# Antibody Fv design against a bacterial STAS domain-containing protein

Target sequence: MGYPYVLRAGGPLQVSTVHPAQRVIRAPAVLGLPTREEFRHAANELMDEMAEGNGQLVVDLSETREVDSSGLNVLVMIHRHASDRRQAVVLRGVGPQLEYLLVLTKLDDLFAFEPGVPTPPRG

Starting Fv, with VH and VL each numbered sequentially: VH: EVQLVESGGGLVQPGGSLRLSCAASEFMNDANFFSWVRQAPGKGLEWVSVIFRKGRTYYADSVKGRFTISRDNSKNTLYLQMNSLRAEDTGVYYCAREEMGAFDYWGQGTLVTVSS VL: DIQMTQSPSSLSASVGDRVTITCQASQDISKFLNWYQQKPGKAPKLLIFDASSLQTGVPSRFSASGSGTDFTFTISSLQPEDIATYYCHQFRTYGTTFGQGTRLEIK

Backbone model:
Amino acid sequence: MGYPYVLRAGGPLQVSTVHPAQRVIRAPAVLGLPTREEFRHAANELMDEMAEGNGQLVVDLSETREVDSSGLNVLVMIHRHASDRRQAVVLRGVGPQLEYLLVLTKLDDLFAFEPGVPTPPRG
Amino acid sequence: EVQLVESGGGLVQPGGSLRLSCAASEFMNDANFFSWVRQAPGKGLEWVSVIFRKGRTYYADSVKGRFTISRDNSKNTLYLQMNSLRAEDTGVYYCAREEMGAFDYWGQGTLVTVSS
Amino acid sequence: DIQMTQSPSSLSASVGDRVTITCQASQDISKFLNWYQQKPGKAPKLLIFDASSLQTGVPSRFSASGSGTDFTFTISSLQPEDIATYYCHQFRTYGTTFGQGTRLEIK
Repeated sequence: MGYPYVLRAGGPLQVSTVHPAQRVIRAPAVLGLPTREEFRHAANELMDEMAEGNGQLVVDLSETREVDSSGLNVLVMIHRHASDRRQAVVLRGVGPQLEYLLVLTKLDDLFAFEPGVPTPPRG
Repeated sequence: EVQLVESGGGLVQPGGSLRLSCAASEFMNDANFFSWVRQAPGKGLEWVSVIFRKGRTYYADSVKGRFTISRDNSKNTLYLQMNSLRAEDTGVYYCAREEMGAFDYWGQGTLVTVSS
Repeated sequence: DIQMTQSPSSLSASVGDRVTITCQASQDISKFLNWYQQKPGKAPKLLIFDASSLQTGVPSRFSASGSGTDFTFTISSLQPEDIATYYCHQFRTYGTTFGQGTRLEIK
């Protein structure tokens, strides 16, 4: 059983599901040293709930305004974990500054990309 | 060792256009990133533009919409098309190879003078 | 854009002196900072990358340190051939920026 699709704005982490073989996690506004460990752990848990050789983790960066080198490192660790499980990682809503850093460091080839989607209204 | 040679600089009137070229001594490919950096007479360095792989380009706000960076890997050549030139665009234009954010090889520069 | 402020704007020193130049970023740039030397009439040359790493072929009298917003560049024993303008350069963001430069002269 995978995680249910749940979008919760304003929490430290967002857990949602769109399809049976997909999990969505919303990255914090600042992805770096203070937030990286909690974020990495949550992402790994979502990946571990999907079967090996199947599944896709969507990392939603639409509201992320700052990523430092430690935040880039977390994305690499998430990629590595997914690769070990033969799963995919998709970065959603990557802004121009994060795109620049990914291309600059030649990390852009590790991920698939998709445009951001509107955040559902809070209930 | 990479050698970079700029050409195409010269005198041009405000509002005019000029195309700079930068010839590289080694084969260009998508793994190599290149920038243009300029220097007004007696002033400091100002980054102008960069081209990354897959045709991704970025520009300084001062030139966005007027300048276009491009590359032709089959000719080992980087270009800067400069349109709507202004007096403040006057300076020496360097092409530089970028590796992980550092400009590790530079050309000798070509002078662009924008003056009536 | 991230503003880079170098200090001092110029200085004079004697051969053998220890020279220190500082660079301050307007916001946290981690270690995304380089140092360049530009001798009169020449193109810039990379000396230091990633805040503290010495580029191949650069003499060991050059060094640098720092992280975040405050960075220091040092020449341990000034030589006559070190007459140049020195620039720091942040690459944390596109719209990458240089400091205004520090002109170094020999007394």

All structures and binding effects described here are computed predictions rather than experimental measurements.

## Mutant 1

Predicted annotation for VH Ala31→Ile with VH Tyr58→Ile: affinity-reducing. Neither this CDR-H1 and CDR-H2 mutant nor the starting Fv can be placed reliably on the target, so contacts offer no explanation. The starting Fv remains the reference, the best design so far.

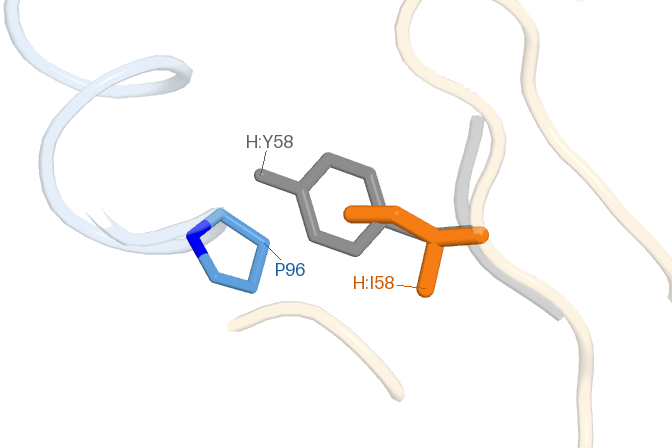
VH Tyr58→Ile near target Pro96, with the old binder laid onto the new pose, the old side chain gray, the new one orange and the target blue. These views use one predicted model apiece and draw its polar contacts as dashes; the text goes by what most predictions agree on, which may be fewer bonds.

## Mutant 2

After VH Arg53→His and VH Gly101→Thr, modelled binding moves downward from the reference. The substitutions remove a positive charge from CDR-H2 and add bulk to CDR-H3, but the binding mode is still too uncertain to interpret. Neither is kept.

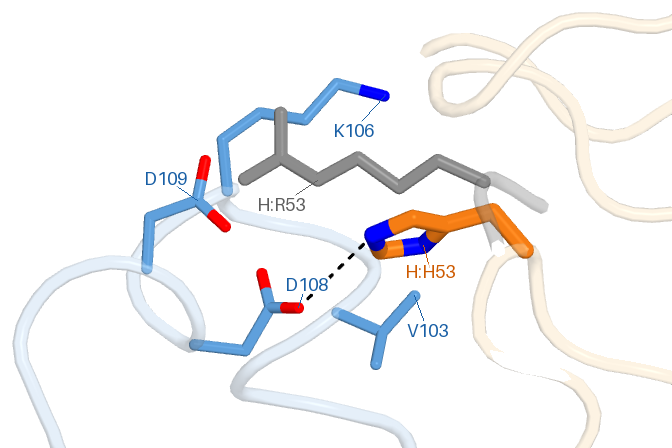
VH Arg53→His with target Val103, Lys106, Asp108 and Asp109.

## Mutant 3

Swapped into the reference, VH Phe33→Gln and VL Lys31→Thr boost predicted binding. A credible pose emerges, in which VH Gln33 of CDR-H1 hydrogen-bonds to the backbone of target Val103. A phenyl ring cannot make that bond, so the amide may help locate the Fv. VL Thr31 in CDR-L1 has no consistent contact, although its contribution cannot be separated. This mutant becomes the reference.

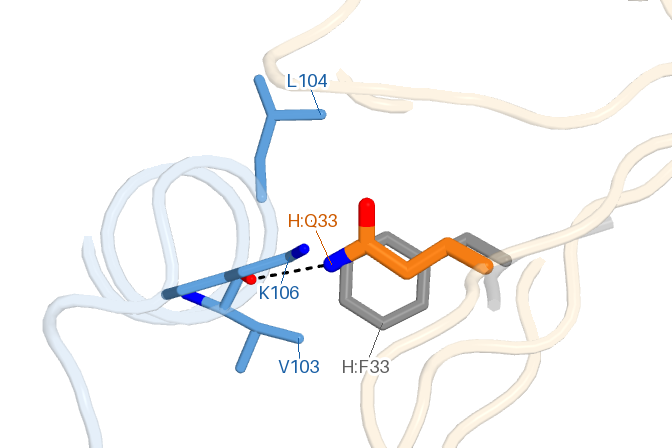
VH Phe33→Gln with target Val103, Leu104 and Lys106.

## Mutant 4

VH Phe52→Leu, VH Arg56→Leu and VL Arg92→Leu are together predicted to enhance affinity. In CDR-H2, VH Leu52 keeps the ring's contacts with target Tyr100 and Val103 but loses Leu104. VH Leu56 gives up a salt bridge to target Glu99 while resting against both that residue and Val103. In CDR-L3, VL Leu92 loses hydrogen bonds to target Val67 and Gln97 and only grazes the surface.

Elsewhere, VH Arg53 gains packing and a hydrogen bond at target Val103, and VH Met100 reaches target Lys106. A closer fit around the nonpolar Val103 may outweigh the lost polar bonds. All three substitutions carry forward.

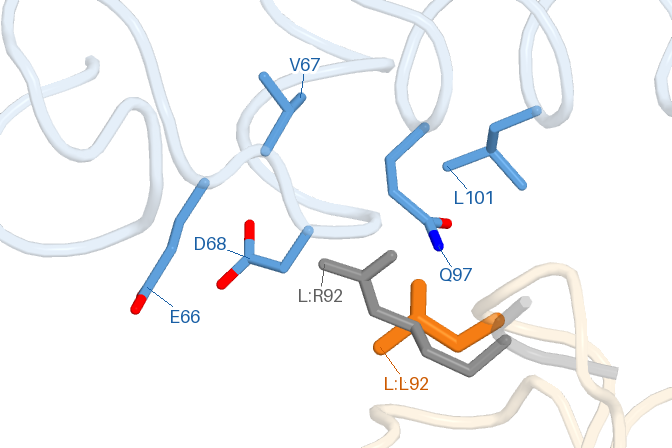
VL Arg92→Leu with target Val67, Asp68, Gln97 and Leu101.

## Mutant 5

Per the model, VH Glu98→Asn with VL Tyr94→Pro moves binding upward. VH Asn98 in CDR-H3 largely withdraws from target Leu104, which the glutamate lay against. VL Pro94 retains contact with target Tyr100 but loses Pro96 and a hydrogen bond to Gln97.

VH Gln33 now lies against target Leu104 and bonds to its backbone, and VL Phe32 gains target Asp68. VH Tyr58 loses two hydrogen bonds, and VH Arg53 loses its packing against target Val103. Removing a charge beside a leucine or stiffening CDR-L3 could explain the net gain. This is the new reference.

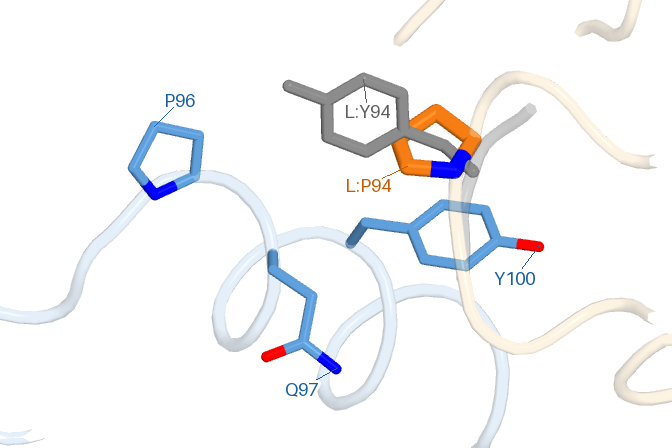
VL Tyr94→Pro with target Pro96, Gln97 and Tyr100.

## Mutant 6

The combination of VH Gln33→Val, VH Arg53→His and VL Phe32→Gln severely impairs predicted binding, leaving no dependable pose. In the reference, VH Gln33 bonds to the target Leu104 backbone, VH Arg53 forms salt bridges with target Asp108 and Asp109, and VL Phe32 covers target Asp68, Ser69, Leu72 and Leu101. Removing an amide, a charge and an aromatic ring probably undoes several anchors at once. The reference stands.

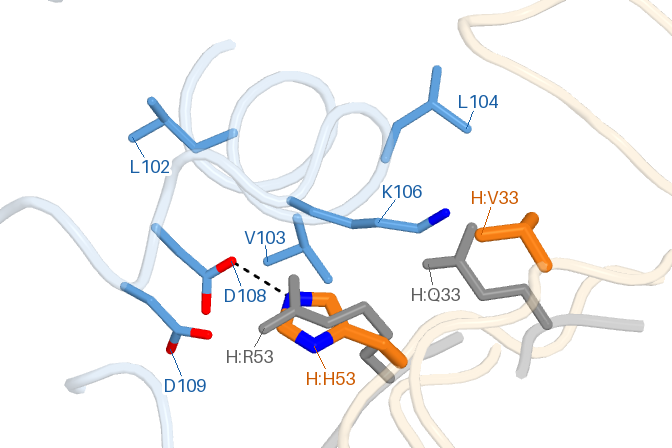
VH Arg53→His and VH Gln33→Val with target Val103, Leu104, Asp108 and Asp109.

## Mutant 7

Predicted annotation for VH Leu52→Pro with VL Phe91→Gly: strongly affinity-reducing. The model can no longer settle on a pose. VH Leu52 had covered target Tyr100 and Val103, while VL Phe91 lay against target Leu104 and bonded through its backbone to Tyr100. Proline may distort CDR-H2, and glycine leaves no side chain to cover the hydrophobic helix face. Both are discarded.

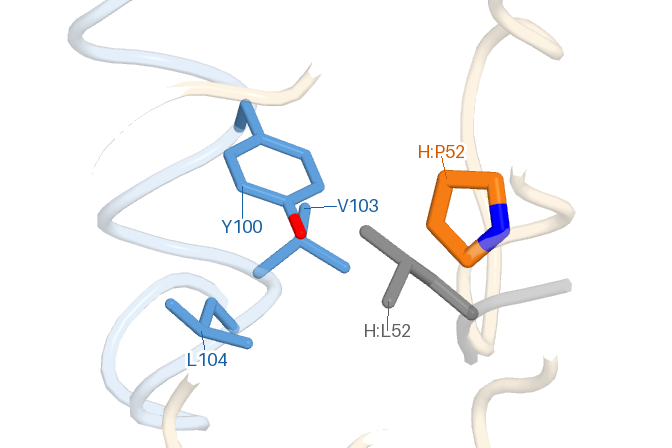
VH Leu52→Pro with target Tyr100, Val103 and Leu104.

## Mutant 8

With VH Arg53→Phe and VL Ser30→Thr, computed binding falls below the reference. VH Phe53 sits against target Lys106 and Asp108 but cannot reproduce arginine's salt bridges or its bond to the Val103 backbone. VL Thr30 stays beside target Asp68 without serine's hydrogen bond to Ser69. The salt bridge from VH Glu99 to target Lys106 also disappears, and a new bond there from the VH Ala31 backbone apparently does not compensate. The reference is retained.

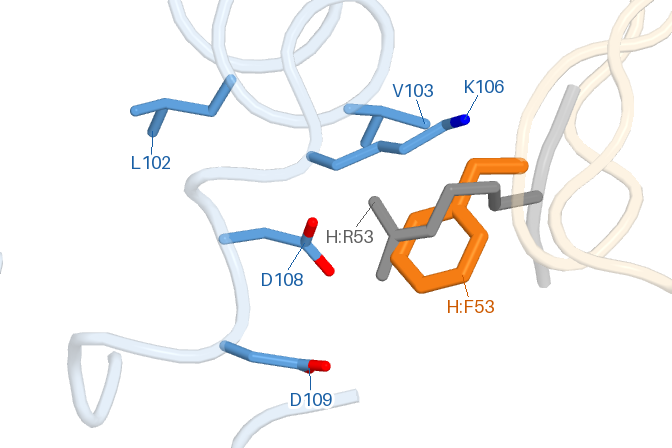
VH Arg53→Phe with target Val103, Lys106, Asp108 and Asp109.

## Mutant 9

Introducing VH Met100→Lys and VL Gly95→Arg boosts modelled binding. VH Lys100 in CDR-H3 lies against target Thr105 and Lys106, as methionine did, and VL position 95 has no stable target contact before or after. The contacts do not explain the gain. The mutant takes over as the reference.

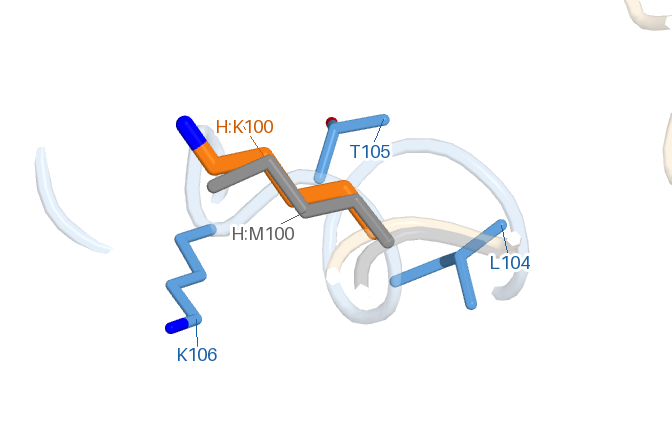
VH Met100→Lys with target Leu104, Thr105 and Lys106.

## Mutant 10

VL Ser30→Tyr with VL Phe91→Arg is predicted to reduce affinity sharply. VL Tyr30 reaches target Glu66 but forfeits serine's hydrogen bonds to the side chain and backbone of Ser69. VL Arg91 only brushes target Tyr100, Leu101 and Leu104, losing both the hydrogen bond and the close packing of phenylalanine. A charged group probably suits this hydrophobic patch poorly, and tyrosine may be too large for the serine's place. Neither is adopted.

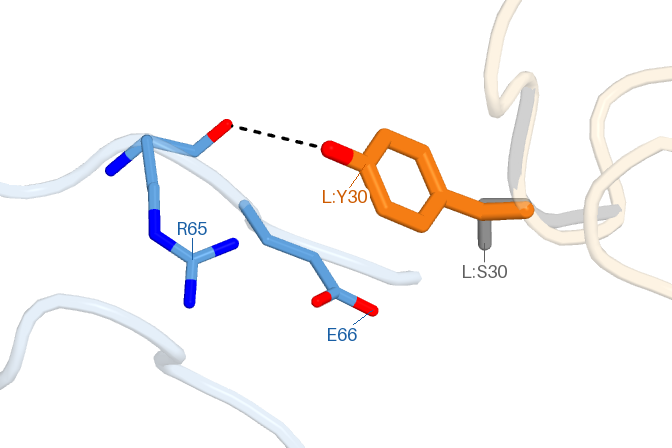
VL Ser30→Tyr near target Arg65 and Glu66, with the old binder laid onto the new pose.

## Mutant 11

After VH Tyr58→Glu and VL Thr31→Leu, predicted binding moves downward. VH Glu58 loses the ring's contact with target Tyr100 and finds no replacement. VL Thr31 hydrogen-bonds to target Ser69 in the current reference, which leucine cannot do without a hydroxyl. VH Leu52 also slips off target Val103. Any of these losses could contribute, and the reference is unchanged.

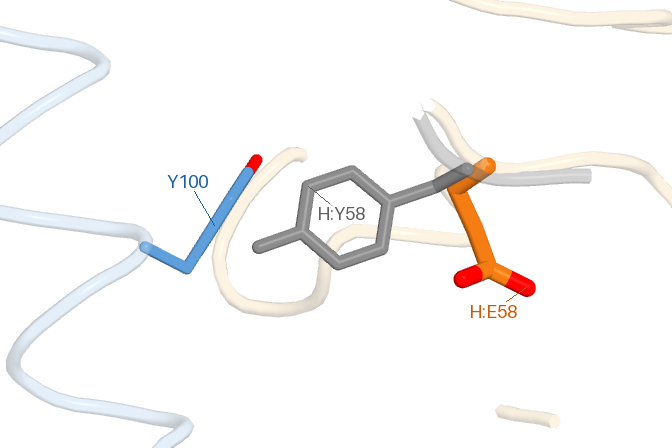
VH Tyr58→Glu with target Tyr100.

## Mutant 12

Placed in the reference, VH Arg53→Gly and VL Pro94→Leu impair computed binding. Glycine loses both salt bridges and the hydrogen bond, leaving marginal contact with target Val103. VH Glu99 and VH Lys100 also disengage from target Lys106. VL Leu94 adds contact with target Pro96 and a hydrogen bond to Gln97, but these seem insufficient to offset the heavy-chain losses. The pair is dropped.

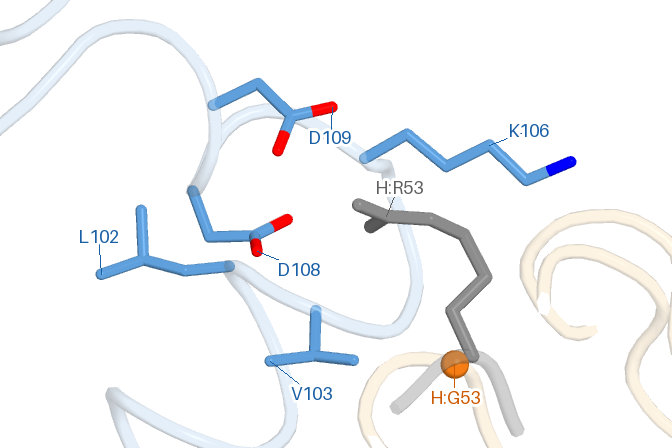
VH Arg53→Gly with target Val103, Lys106, Asp108 and Asp109.

## Mutant 13

Predicted annotation for VH Arg53→Tyr with VL Phe91→Ile: strongly affinity-reducing. VH Tyr53 contacts target Val103, Lys106 and Asp108 and hydrogen-bonds to Asp109, but offers the aspartates no countercharge. VL Ile91 keeps the backbone bond to target Tyr100 yet loses Leu104, suggesting that this position needs the ring's size and shape as well as hydrophobicity. The salt bridge to target Lys106 is lost again. The reference stays.

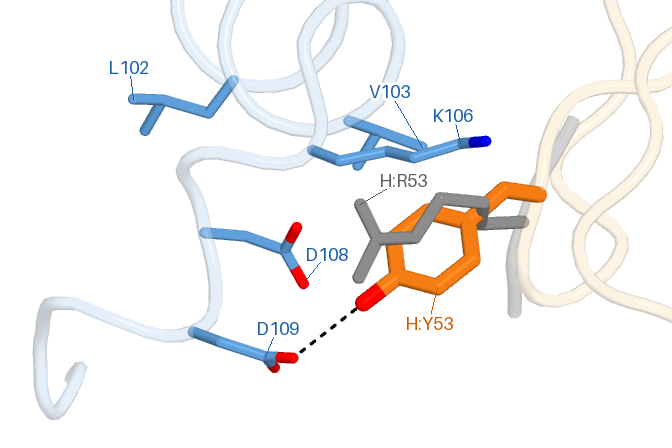
VH Arg53→Tyr with target Val103, Lys106, Asp108 and Asp109.

## Mutant 14

Per the model, VH Lys100→Asp, VH Gly101→Leu and VL Thr93→Ser move binding far downward. The short VH Asp100 no longer reaches target Thr105 or Lys106, despite a charge that complements the latter. VH Leu101 picks up target Thr105, where glycine only skimmed Leu104. VL Ser93 loses the backbone bond to target Tyr100, VL Phe91 loses target Leu104, and VL Ser30 loses a bond to target Ser69. Added bulk in CDR-H3 may be displacing the light chain. None is kept.

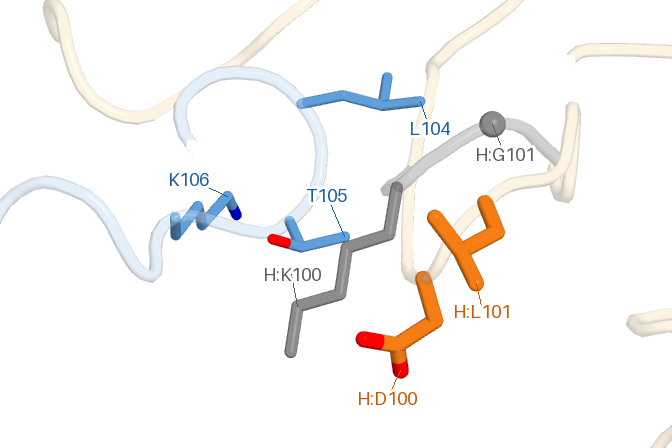
VH Lys100→Asp and VH Gly101→Leu with target Leu104, Thr105 and Lys106.

## Mutant 15

Swapping in VH Lys100→Arg and VL Leu92→Arg leaves predicted binding essentially unaltered. VH Arg100 keeps lysine's contacts and adds a hydrogen bond to the target Thr105 backbone, but brings its charge close to target Lys106. VL Arg92 replaces leucine's glancing contacts with a bond to the target Val67 backbone and contact with Asp68. Repulsion and the cost of desolvating the arginines may cancel the new bonds. The reference is kept.

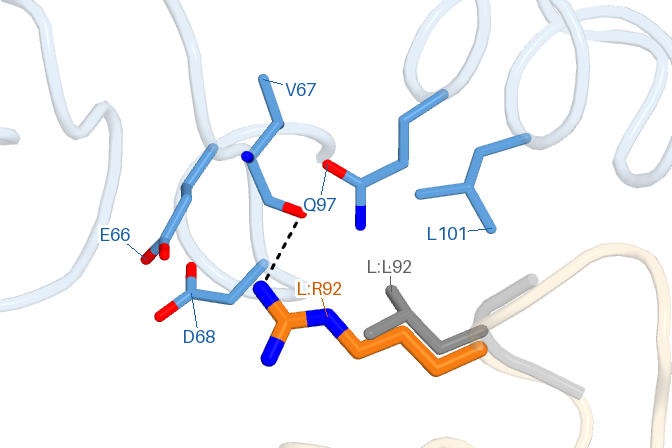
VL Leu92→Arg with target Val67, Asp68, Gln97 and Leu101.

## Mutant 16

VH Gln33→Leu with VH Leu56→Ile is predicted to reduce affinity greatly. VH Leu33 rests against target Leu104 but cannot hydrogen-bond to its backbone. VH Ile56, branched closer to the main chain than leucine, loses target Glu99 and scarcely reaches Val103. VH Arg53 also loses its bond to target Val103 and its contact with Lys106, suggesting that these neighbouring residues support one another. Neither substitution carries forward.

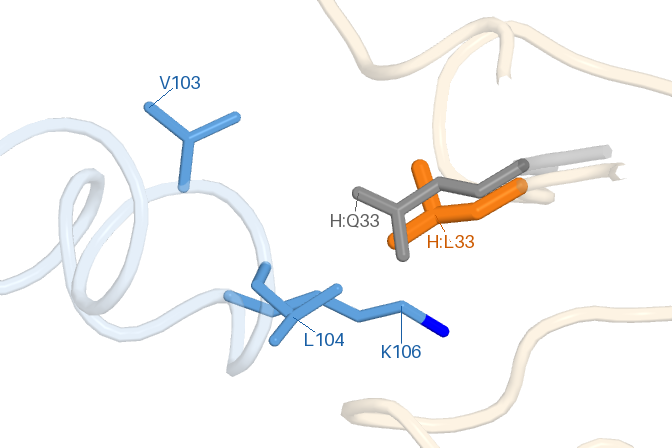
VH Gln33→Leu with target Val103, Leu104 and Lys106.

## Mutant 17

With VH Arg53→Tyr and VH Lys100→Met, modelled binding moves downward. VH Tyr53 now hydrogen-bonds to target Asp108, again in place of two salt bridges. VH Met100 makes only faint contact with target Leu104 and Thr105, whereas lysine lay against Thr105 and Lys106. The VH Glu99 salt bridge and the VL Thr93 backbone bond are lost, though VH Ala31 gains a bond to target Lys106. The drop is smaller than in mutant 13, which shares VH Tyr53, consistent with an additional cost there from replacing VL Phe91. The reference holds.

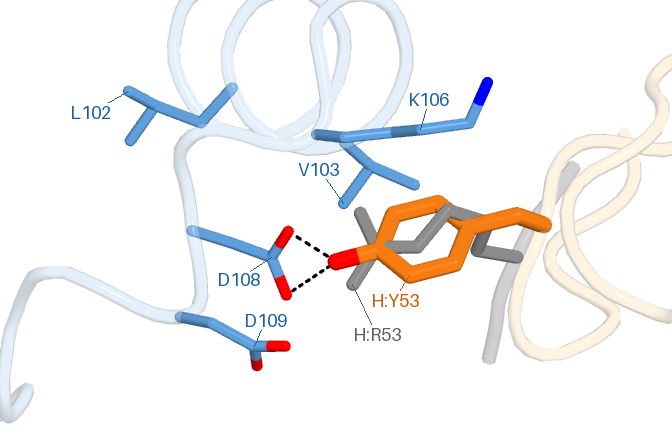
VH Arg53→Tyr with target Val103, Lys106, Asp108 and Asp109.

## Overall best design

Mutant 9 is the best design, predicted to bind far better than the starting Fv, with moderate confidence in its interface. It carries VH Gln33, Leu52, Leu56, Asn98 and Lys100, and VL Thr31, Leu92, Pro94 and Arg95.

Sequence: VH: EVQLVESGGGLVQPGGSLRLSCAASEFMNDANQFSWVRQAPGKGLEWVSVILRKGLTYYADSVKGRFTISRDNSKNTLYLQMNSLRAEDTGVYYCARNEKGAFDYWGQGTLVTVSS VL: DIQMTQSPSSLSASVGDRVTITCQASQDISTFLNWYQQKPGKAPKLLIFDASSLQTGVPSRFSASGSGTDFTFTISSLQPEDIATYYCHQFLTPRTTFGQGTRLEIK

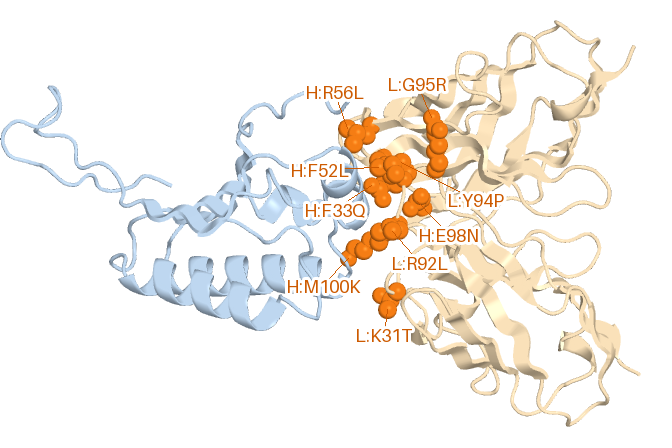
The whole final complex, with the target pale blue, the binder pale orange and side chains that differ from the start shown as orange spheres.

## What the target wants from a binder

Every mutant combines substitutions, so preferences at single positions are inferences.

The predictions favor nonpolar cover over the target helix bearing Tyr100, Val103 and Leu104, supplied by VH Leu52, VH Leu56, VH Tyr58, VL Phe91 and VL Pro94. Hydrogen bonds accompany this packing, from the VH Gln33 amide to the target Leu104 backbone and from the VL Phe91 and VL Thr93 backbones to target Tyr100.

On one flank, they favor positive charge facing target Asp108 and Asp109, from VH Arg53 and VH Lys54. Target Lys106 pairs with VH Glu99, and a long lysine or arginine at VH 100 lies along target Thr105 and Lys106. On the other flank, they favor small hydroxyl side chains at VL 30 and 31 for target Ser69, with VL Phe32 covering target Leu72 and Leu101.

The predictions disfavor replacing VH Arg53 or VL Phe91, putting a hydrophobic residue at VH 33, and placing an acid at VH 58 or 100. Extra hydrogen bonds alone do not ensure better predicted binding, especially when they displace a salt bridge or bring like charges together.